# Nanobody changes at the surface of a rose pentatricopeptide protein

The target was a putative pentatricopeptide protein from Rosa.

Target sequence: MLAAGVAPKSYTYTVLIKGLTADPNFSGDAKKCLLEMMDKGMRPNAATYTAVIESFAKQEDEASEKECKELVEVMMGKGFVPNAKAMMEVLKGRPTPVIRRVMNIVLSKLKG

Starting nanobody, numbered sequentially rather than by an antibody scheme: EVQLVESGGGLVQAGGSLRLSCVASGITLRNSLLAWYRQPPGNERDWVATIFGDVEIYADSVKGRFTVSRDNAKNTLYLQMNSLEPEDTATYYCWDPNNRIWGQGTLVTVSS

Co-folded model of the target and the binder:
Amino acid sequence: MLAAGVAPKSYTYTVLIKGLTADPNFSGDAKKCLLEMMDKGMRPNAATYTAVIESFAKQEDEASEKECKELVEVMMGKGFVPNAKAMMEVLKGRPTPVIRRVMNIVLSKLKG
Amino acid sequence: EVQLVESGGGLVQAGGSLRLSCVASGITLRNSLLAWYRQPPGNERDWVATIFGDVEIYADSVKGRFTVSRDNAKNTLYLQMNSLEPEDTATYYCWDPNNRIWGQGTLVTVSS
Repeated sequence: MLAAGVAPKSYTYTVLIKGLTADPNFSGDAKKCLLEMMDKGMRPNAATYTAVIESFAKQEDEASEKECKELVEVMMGKGFVPNAKAMMEVLKGRPTPVIRRVMNIVLSKLKG
Repeated sequence: EVQLVESGGGLVQAGGSLRLSCVASGITLRNSLLAWYRQPPGNERDWVATIFGDVEIYADSVKGRFTVSRDNAKNTLYLQMNSLEPEDTATYYCWDPNNRIWGQGTLVTVSS
């Protein structure tokens, strides 16, 4: 019998989120995990939040686009401004339509 | 010191074209994610277009009408604006979200 008692660390969240974003059926769970990570004072790296945003953007329907826009807004409201350059580096090698959809959403929310 | 100088704006009739330039100094455009933004009168700045690597990304409102490009040797970002509409009237800026420095911008006025 394994004893629980160790609070999840940033690495644990990162691994869990990566696993959840591998399947679009779990995009909502990935979003919840990402937001929980932020609420606990952890700072997701660019690979982690890009994976969640990409998970929604890949689905190419209006509901998923709305979820993606809401995610970016909530992140910014918590003080987590996506780093557009870092996201582009993470997205290197993805199909161009995916890159365009993700970055259109993110850049539209970045204001000076 | 980072400086961004926009030019090429002016008064043009609807349906017309303009080409904007943004000359950067103090940063290397190849290594930066500079973007075109615009601020319509009385409104917030909105993202317009970005180029990173060979990927051109556009806001939905300008897709098919505007073309972003760059010349790394001249450290210059361009925006070719075609089929201009009165709703495109704005001050146009180039901006790097990470530097938080805006130039004076260049005014584009599109008349009916």

All structures and outcomes described here were computed, and none was measured by experiment.

## The CDR loops and the target's helical face

The first trial put E56D/Y58N into CDR2, and predicted affinity fell below that of the starting design, which remained the baseline. The backbones of binder E56 and Y58 had hydrogen-bonded to target R100 and N104, respectively, whereas the shorter replacements only grazed those partners. The original side chains may have helped position the backbone, though their separate effects were unresolved.

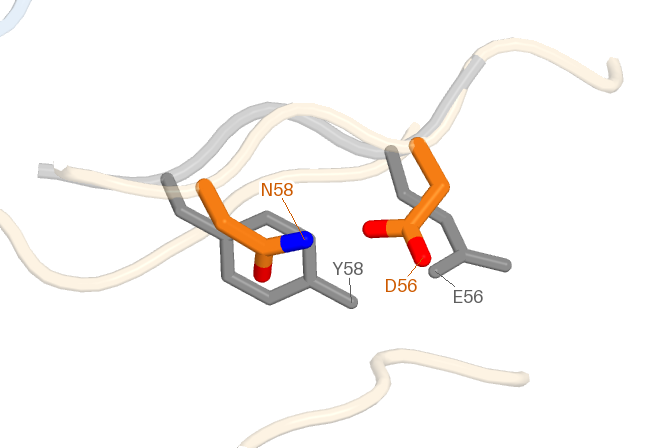
E56D/Y58N, with old side chains gray and new ones orange; target residues, blue in other close-ups, are too distant to appear. These views use one predicted model apiece and draw its polar contacts as dashes; only those that persist from model to model count as bonds in the text.

Owing to N31W in CDR1, the modelled complex weakened greatly. Binder N31 had made a backbone hydrogen bond to target K85, and the tryptophan variant could not be placed reliably. A bulky indole may have disturbed that part of the loop.

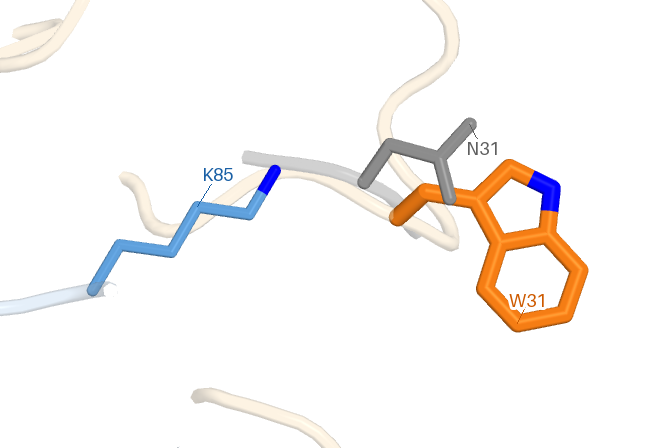
N31W beside target K85.

E56K/P97R, placed in the baseline, shifted predicted binding sharply for the worse. Binder E56 had bonded to target R100, while P97 in CDR3 had no consistent partner. The variant's position was uncertain, but adding positive charges near target R100 and K85 could plausibly have caused repulsion.

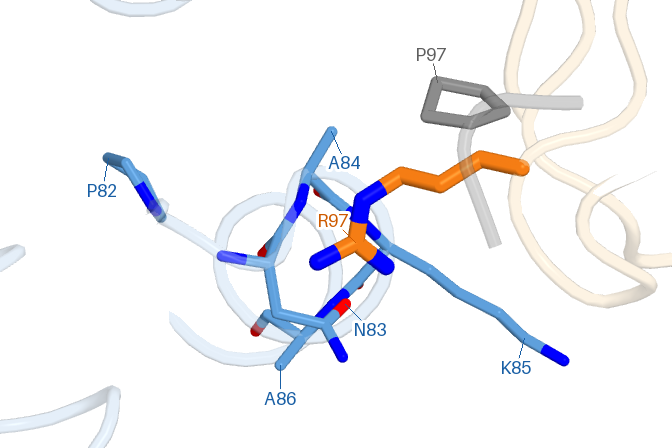
P97R, overlaid on the earlier pose, near target P82 through A86.

The F52W variant was a far weaker predicted binder than the baseline. Binder F52 had rested against target K85 and M88. Tryptophan kept M88 but exchanged K85 for K92, the nanobody shifted, and binder L33 also lost K85. The larger ring apparently could not fit without displacing its neighbours.

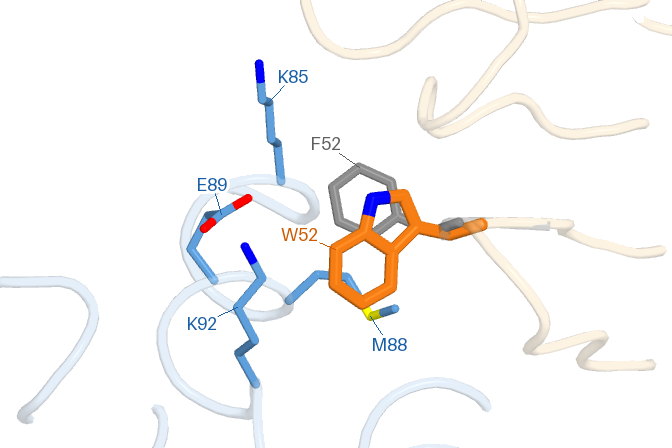
F52W among target K85, M88, E89 and K92.

Computed affinity appeared much lower with T50W/N98Y. Binder T50 had lain against target L107, and N98 had just brushed target K85. No dependable arrangement emerged with aromatic rings at both positions, and this trial alone could not apportion the loss.

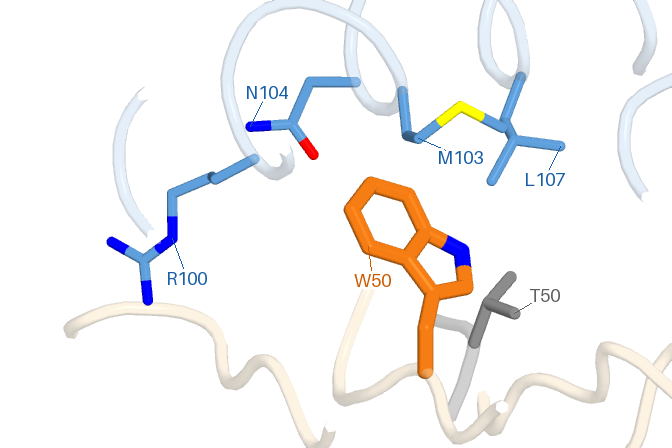
T50W with target R100, M103, N104 and L107.

Carrying R30E/L33I, the nanobody was expected to attach much less firmly. Binder R30 had no regular target contact, whereas L33 had nestled against target A84 and K85. The charge reversal or the altered branching might have been responsible, but the model was too uncertain to say.

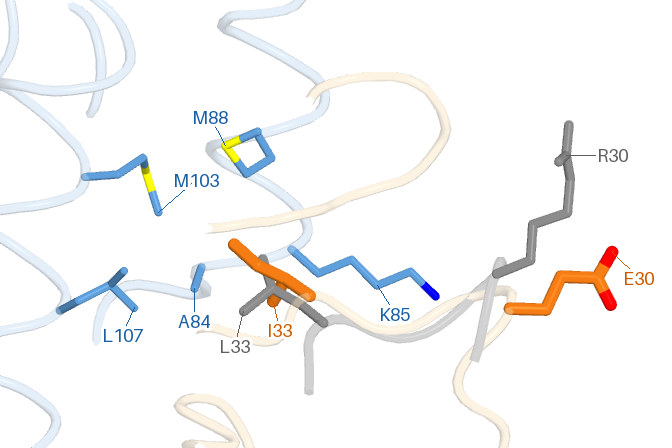
R30E/L33I with target A84, K85, M88, M103 and L107.

## CDR2 and the patch around target M88 and L107

Once F52H was in the sequence, predicted affinity was far lower. The phenylalanine's contacts with target K85 and M88 gave way to an ill-defined complex. Histidine is smaller and more polar, and probably made a poorer partner for methionine and the hydrocarbon stem of lysine.

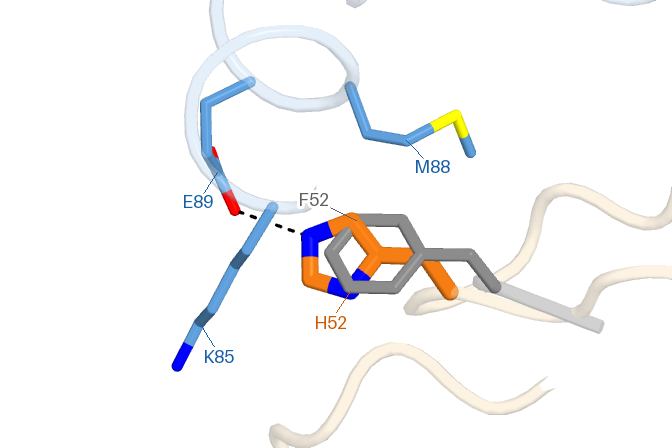
F52H beside target K85, M88 and E89.

T50W alone greatly weakened the computed complex. Where the small threonine had fitted against target L107, tryptophan left no trustworthy binding mode, which suggested a lack of room. This change was therefore damaging even without N98Y.

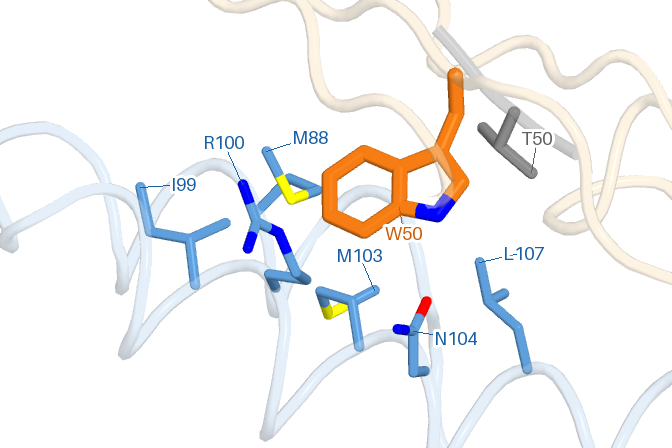
T50W amid target M88, I99, R100, M103, N104 and L107.

Introducing I57W moved predicted binding strongly in the unfavorable direction. Binder I57 had sat along a target helix, touching R100, M103 and N104. The variant had no well-defined placement, perhaps because a broad, rigid ring could not fit where a compact aliphatic group had.

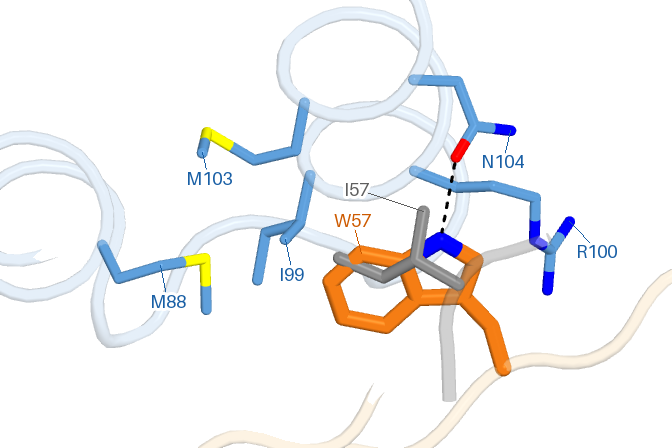
I57W near target M88, I99, R100, M103 and N104.

Built from the same baseline, F52L/N98R was modelled as a much weaker binder. It removed the ring lying against target K85 and M88 and put a positive charge at a position bordering K85. Either could have hurt, and the new contacts could not be established.

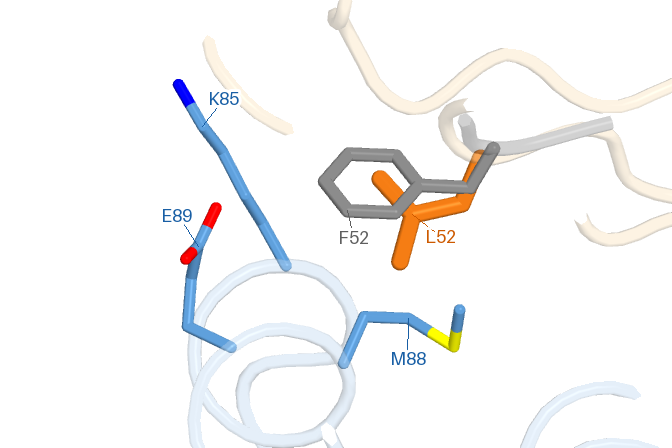
F52L, overlaid on the earlier pose, with target K85, M88 and E89.

With F52L alone, predicted affinity again appeared far lower, so the arginine was not needed for a large loss. Leucine gave no reliable counterpart to the ring's contacts with target K85 and M88. Hydrophobicity seemed insufficient, and together with histidine and tryptophan, this pointed to a preference for a flat six-membered ring.

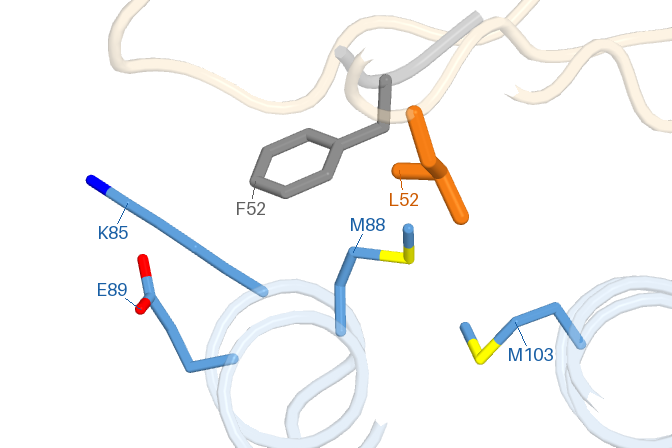
F52L with target K85, M88, E89 and M103.

With E56W/Y58H, the nanobody was predicted to hold the target much less firmly. The backbone hydrogen bonds to target R100 and N104 could no longer be assigned because the whole arrangement was doubtful. As in the first trial, this stretch of CDR2 seemed sensitive to its side chains despite bonding through its main chain.

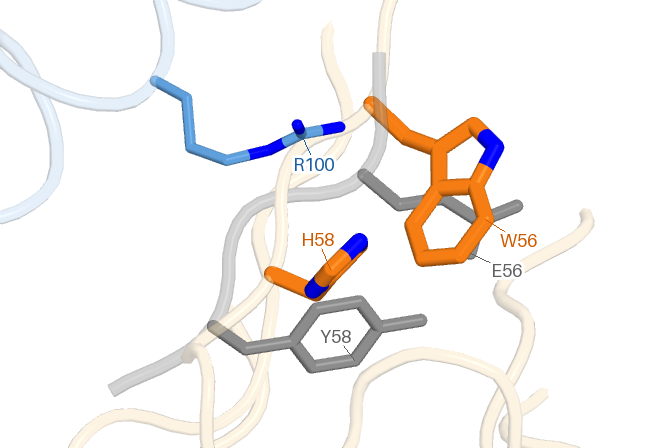
E56W/Y58H near target R100.

Once L33I/V55R was introduced, computed affinity dropped steeply. Binder L33 had contacted target A84 and K85, and V55 had skimmed target T96, I99 and R100. The variant found no convincing orientation. Arginine near R100 may have been repelled, but L33I had now appeared in two large losses without being tested alone.

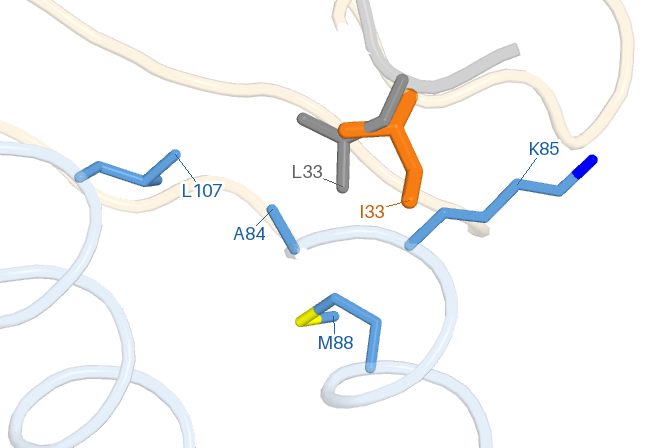
L33I, overlaid on the earlier pose, with target A84, K85, M88 and L107.

With T50N, the modelled complex stayed about as strong as before, and the change was not kept. Asparagine, like threonine, lay against target L107. Binder F52 gained L107 but lost target K85, while binder L33 lost target A84 and binder I57 lost target R100. A small polar residue seemed tolerable here, with some repacking.

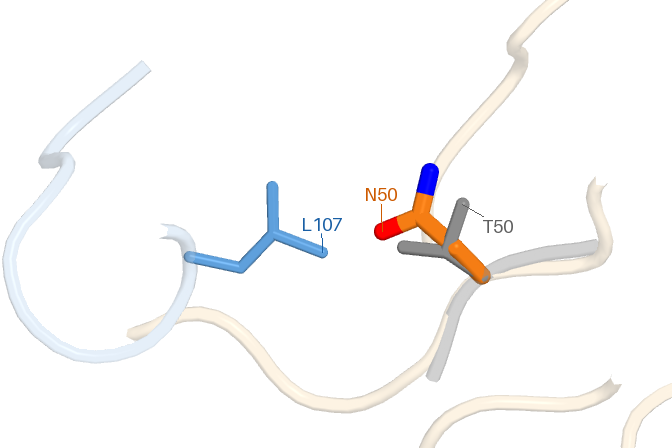
T50N against target L107.

V55I, placed in the baseline, shifted predicted binding favorably and was carried forward. Valine had made only glancing contact with target T96, I99 and R100, whereas isoleucine settled against target M88. The extra carbon probably let it reach the methionine and extend the hydrophobic contact beside binder F52.

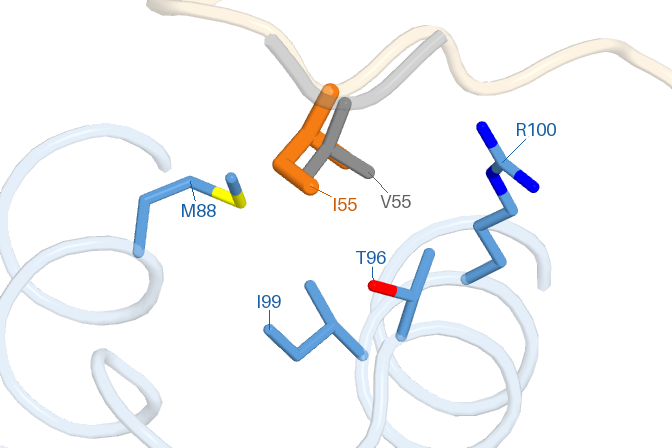
V55I with target M88, T96, I99 and R100.

The L33F/T50I variant, built on the new baseline, was a far weaker predicted binder. Binder L33 had met target A84 and K85, and T50 had met target L107, but the replacements could not be located with confidence. Both added hydrophobic bulk, which may have crowded the interface at either site.

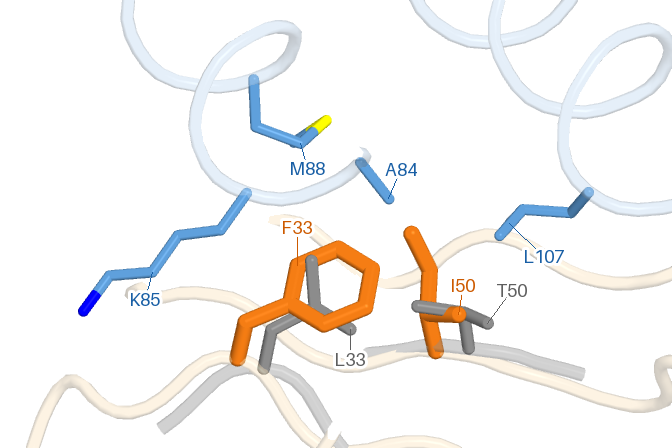
L33F/T50I with target A84, K85, M88 and L107.

The computed affinity of T50N/E56M seemed much lower than the baseline's. The contact with target L107 and the backbone bond to target R100 gave way to an unresolved complex. Because T50N had been neutral, suspicion fell on E56M, although that earlier trial preceded V55I and a combined effect remained possible.

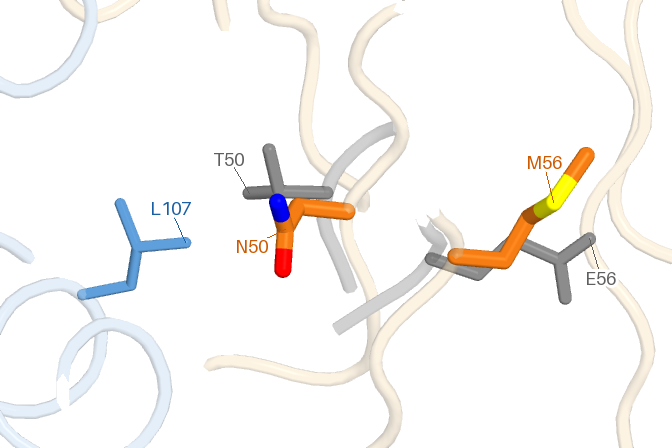
T50N/E56M with target L107.

## CDR2, CDR3 and the helix bearing target K85 and E89

Carrying F52Y/P97S, the nanobody was predicted to attach more firmly, and both changes joined the baseline. Binder Y52 preserved the contacts that F52 had by then made with target K85, M88 and E89, and added a hydrogen bond to E89. Binder S97 lightly touched K85, where proline had lacked a steady partner. Elsewhere, binder N98 and the backbone of N31 gained hydrogen bonds to target K85, and the backbone of framework R45 gained one to target K111.

Tyrosine retained the six-membered ring while offering a hydroxyl to the glutamate, and serine may have freed CDR3 to bring N98 into place. Neither change could be credited alone.

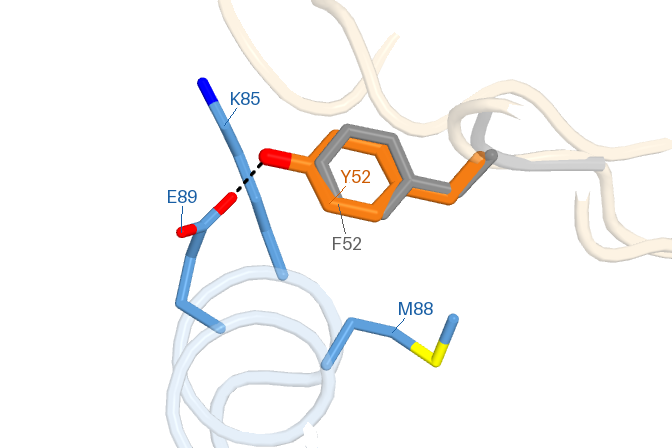
F52Y beside target K85, M88 and E89.

Once I55V/S97P restored two starting residues, predicted affinity fell far below the baseline's, although Y52 remained. Binder V55 still contacted target M88 and added I99, while P97 grazed target A84 instead of K85. Binder I57 and W95 picked up target R100 and L110, respectively. In the framework, however, Y37 lost its packing and hydrogen bond with target G112, bonding instead to the backbone of target L107, and R45 lost its bond to target K111.

The local contacts did not explain so large a loss, which may have reflected a poorer hold on the target's C-terminal end. Tyrosine alone did not sustain the predicted gain, so I55, S97 or both mattered.

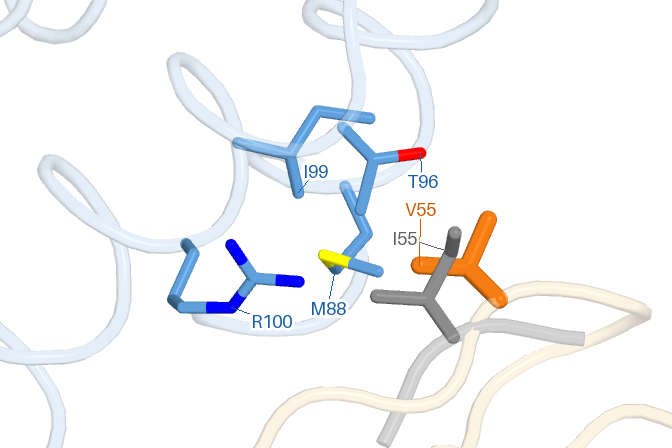
I55V with target M88, T96, I99 and R100.

## The interface as a whole

The best design was V55I/F52Y/P97S, with a confidently modelled interface and predicted binding far better than at the start.

Final sequence: EVQLVESGGGLVQAGGSLRLSCVASGITLRNSLLAWYRQPPGNERDWVATIYGDIEIYADSVKGRFTVSRDNAKNTLYLQMNSLEPEDTATYYCWDSNNRIWGQGTLVTVSS

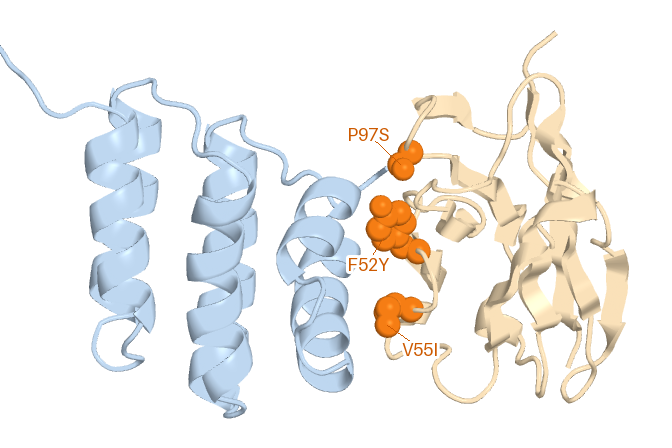
The final complex, with the target pale blue, the binder pale orange and the side chains from F52Y, V55I and P97S as orange spheres.

The predictions favored a closely fitted cover for target M88, M103 and L107. On the binder, that meant isoleucines at 55 and 57, a small residue such as threonine at 50, and a six-membered aromatic ring at 52. The best version had tyrosine there, bonded to target E89, together with serine at 97.

Around this core, they favored keeping binder L33 against target A84 and K85, binder N31 and N98 bonded to K85, and binder E56, Y58 and D60 bonded along target R100 and N104. The framework, which was never varied, supplied much of the remaining contact. Its W47 lay against target N104, L107 and S108, its acidic E44 and D46 formed salt bridges with target K111, and its Y37 and W102 joined W95 of CDR3 around target G112.

The predictions disfavored tryptophan at binder positions 31, 50, 52 and 57, and histidine or leucine at 52. Variants that replaced L33 or E56, or introduced lysine or arginine into the loops, also fared poorly, though always alongside another change. Overall, modest additions that preserved the existing shape suited this target better than large new side chains.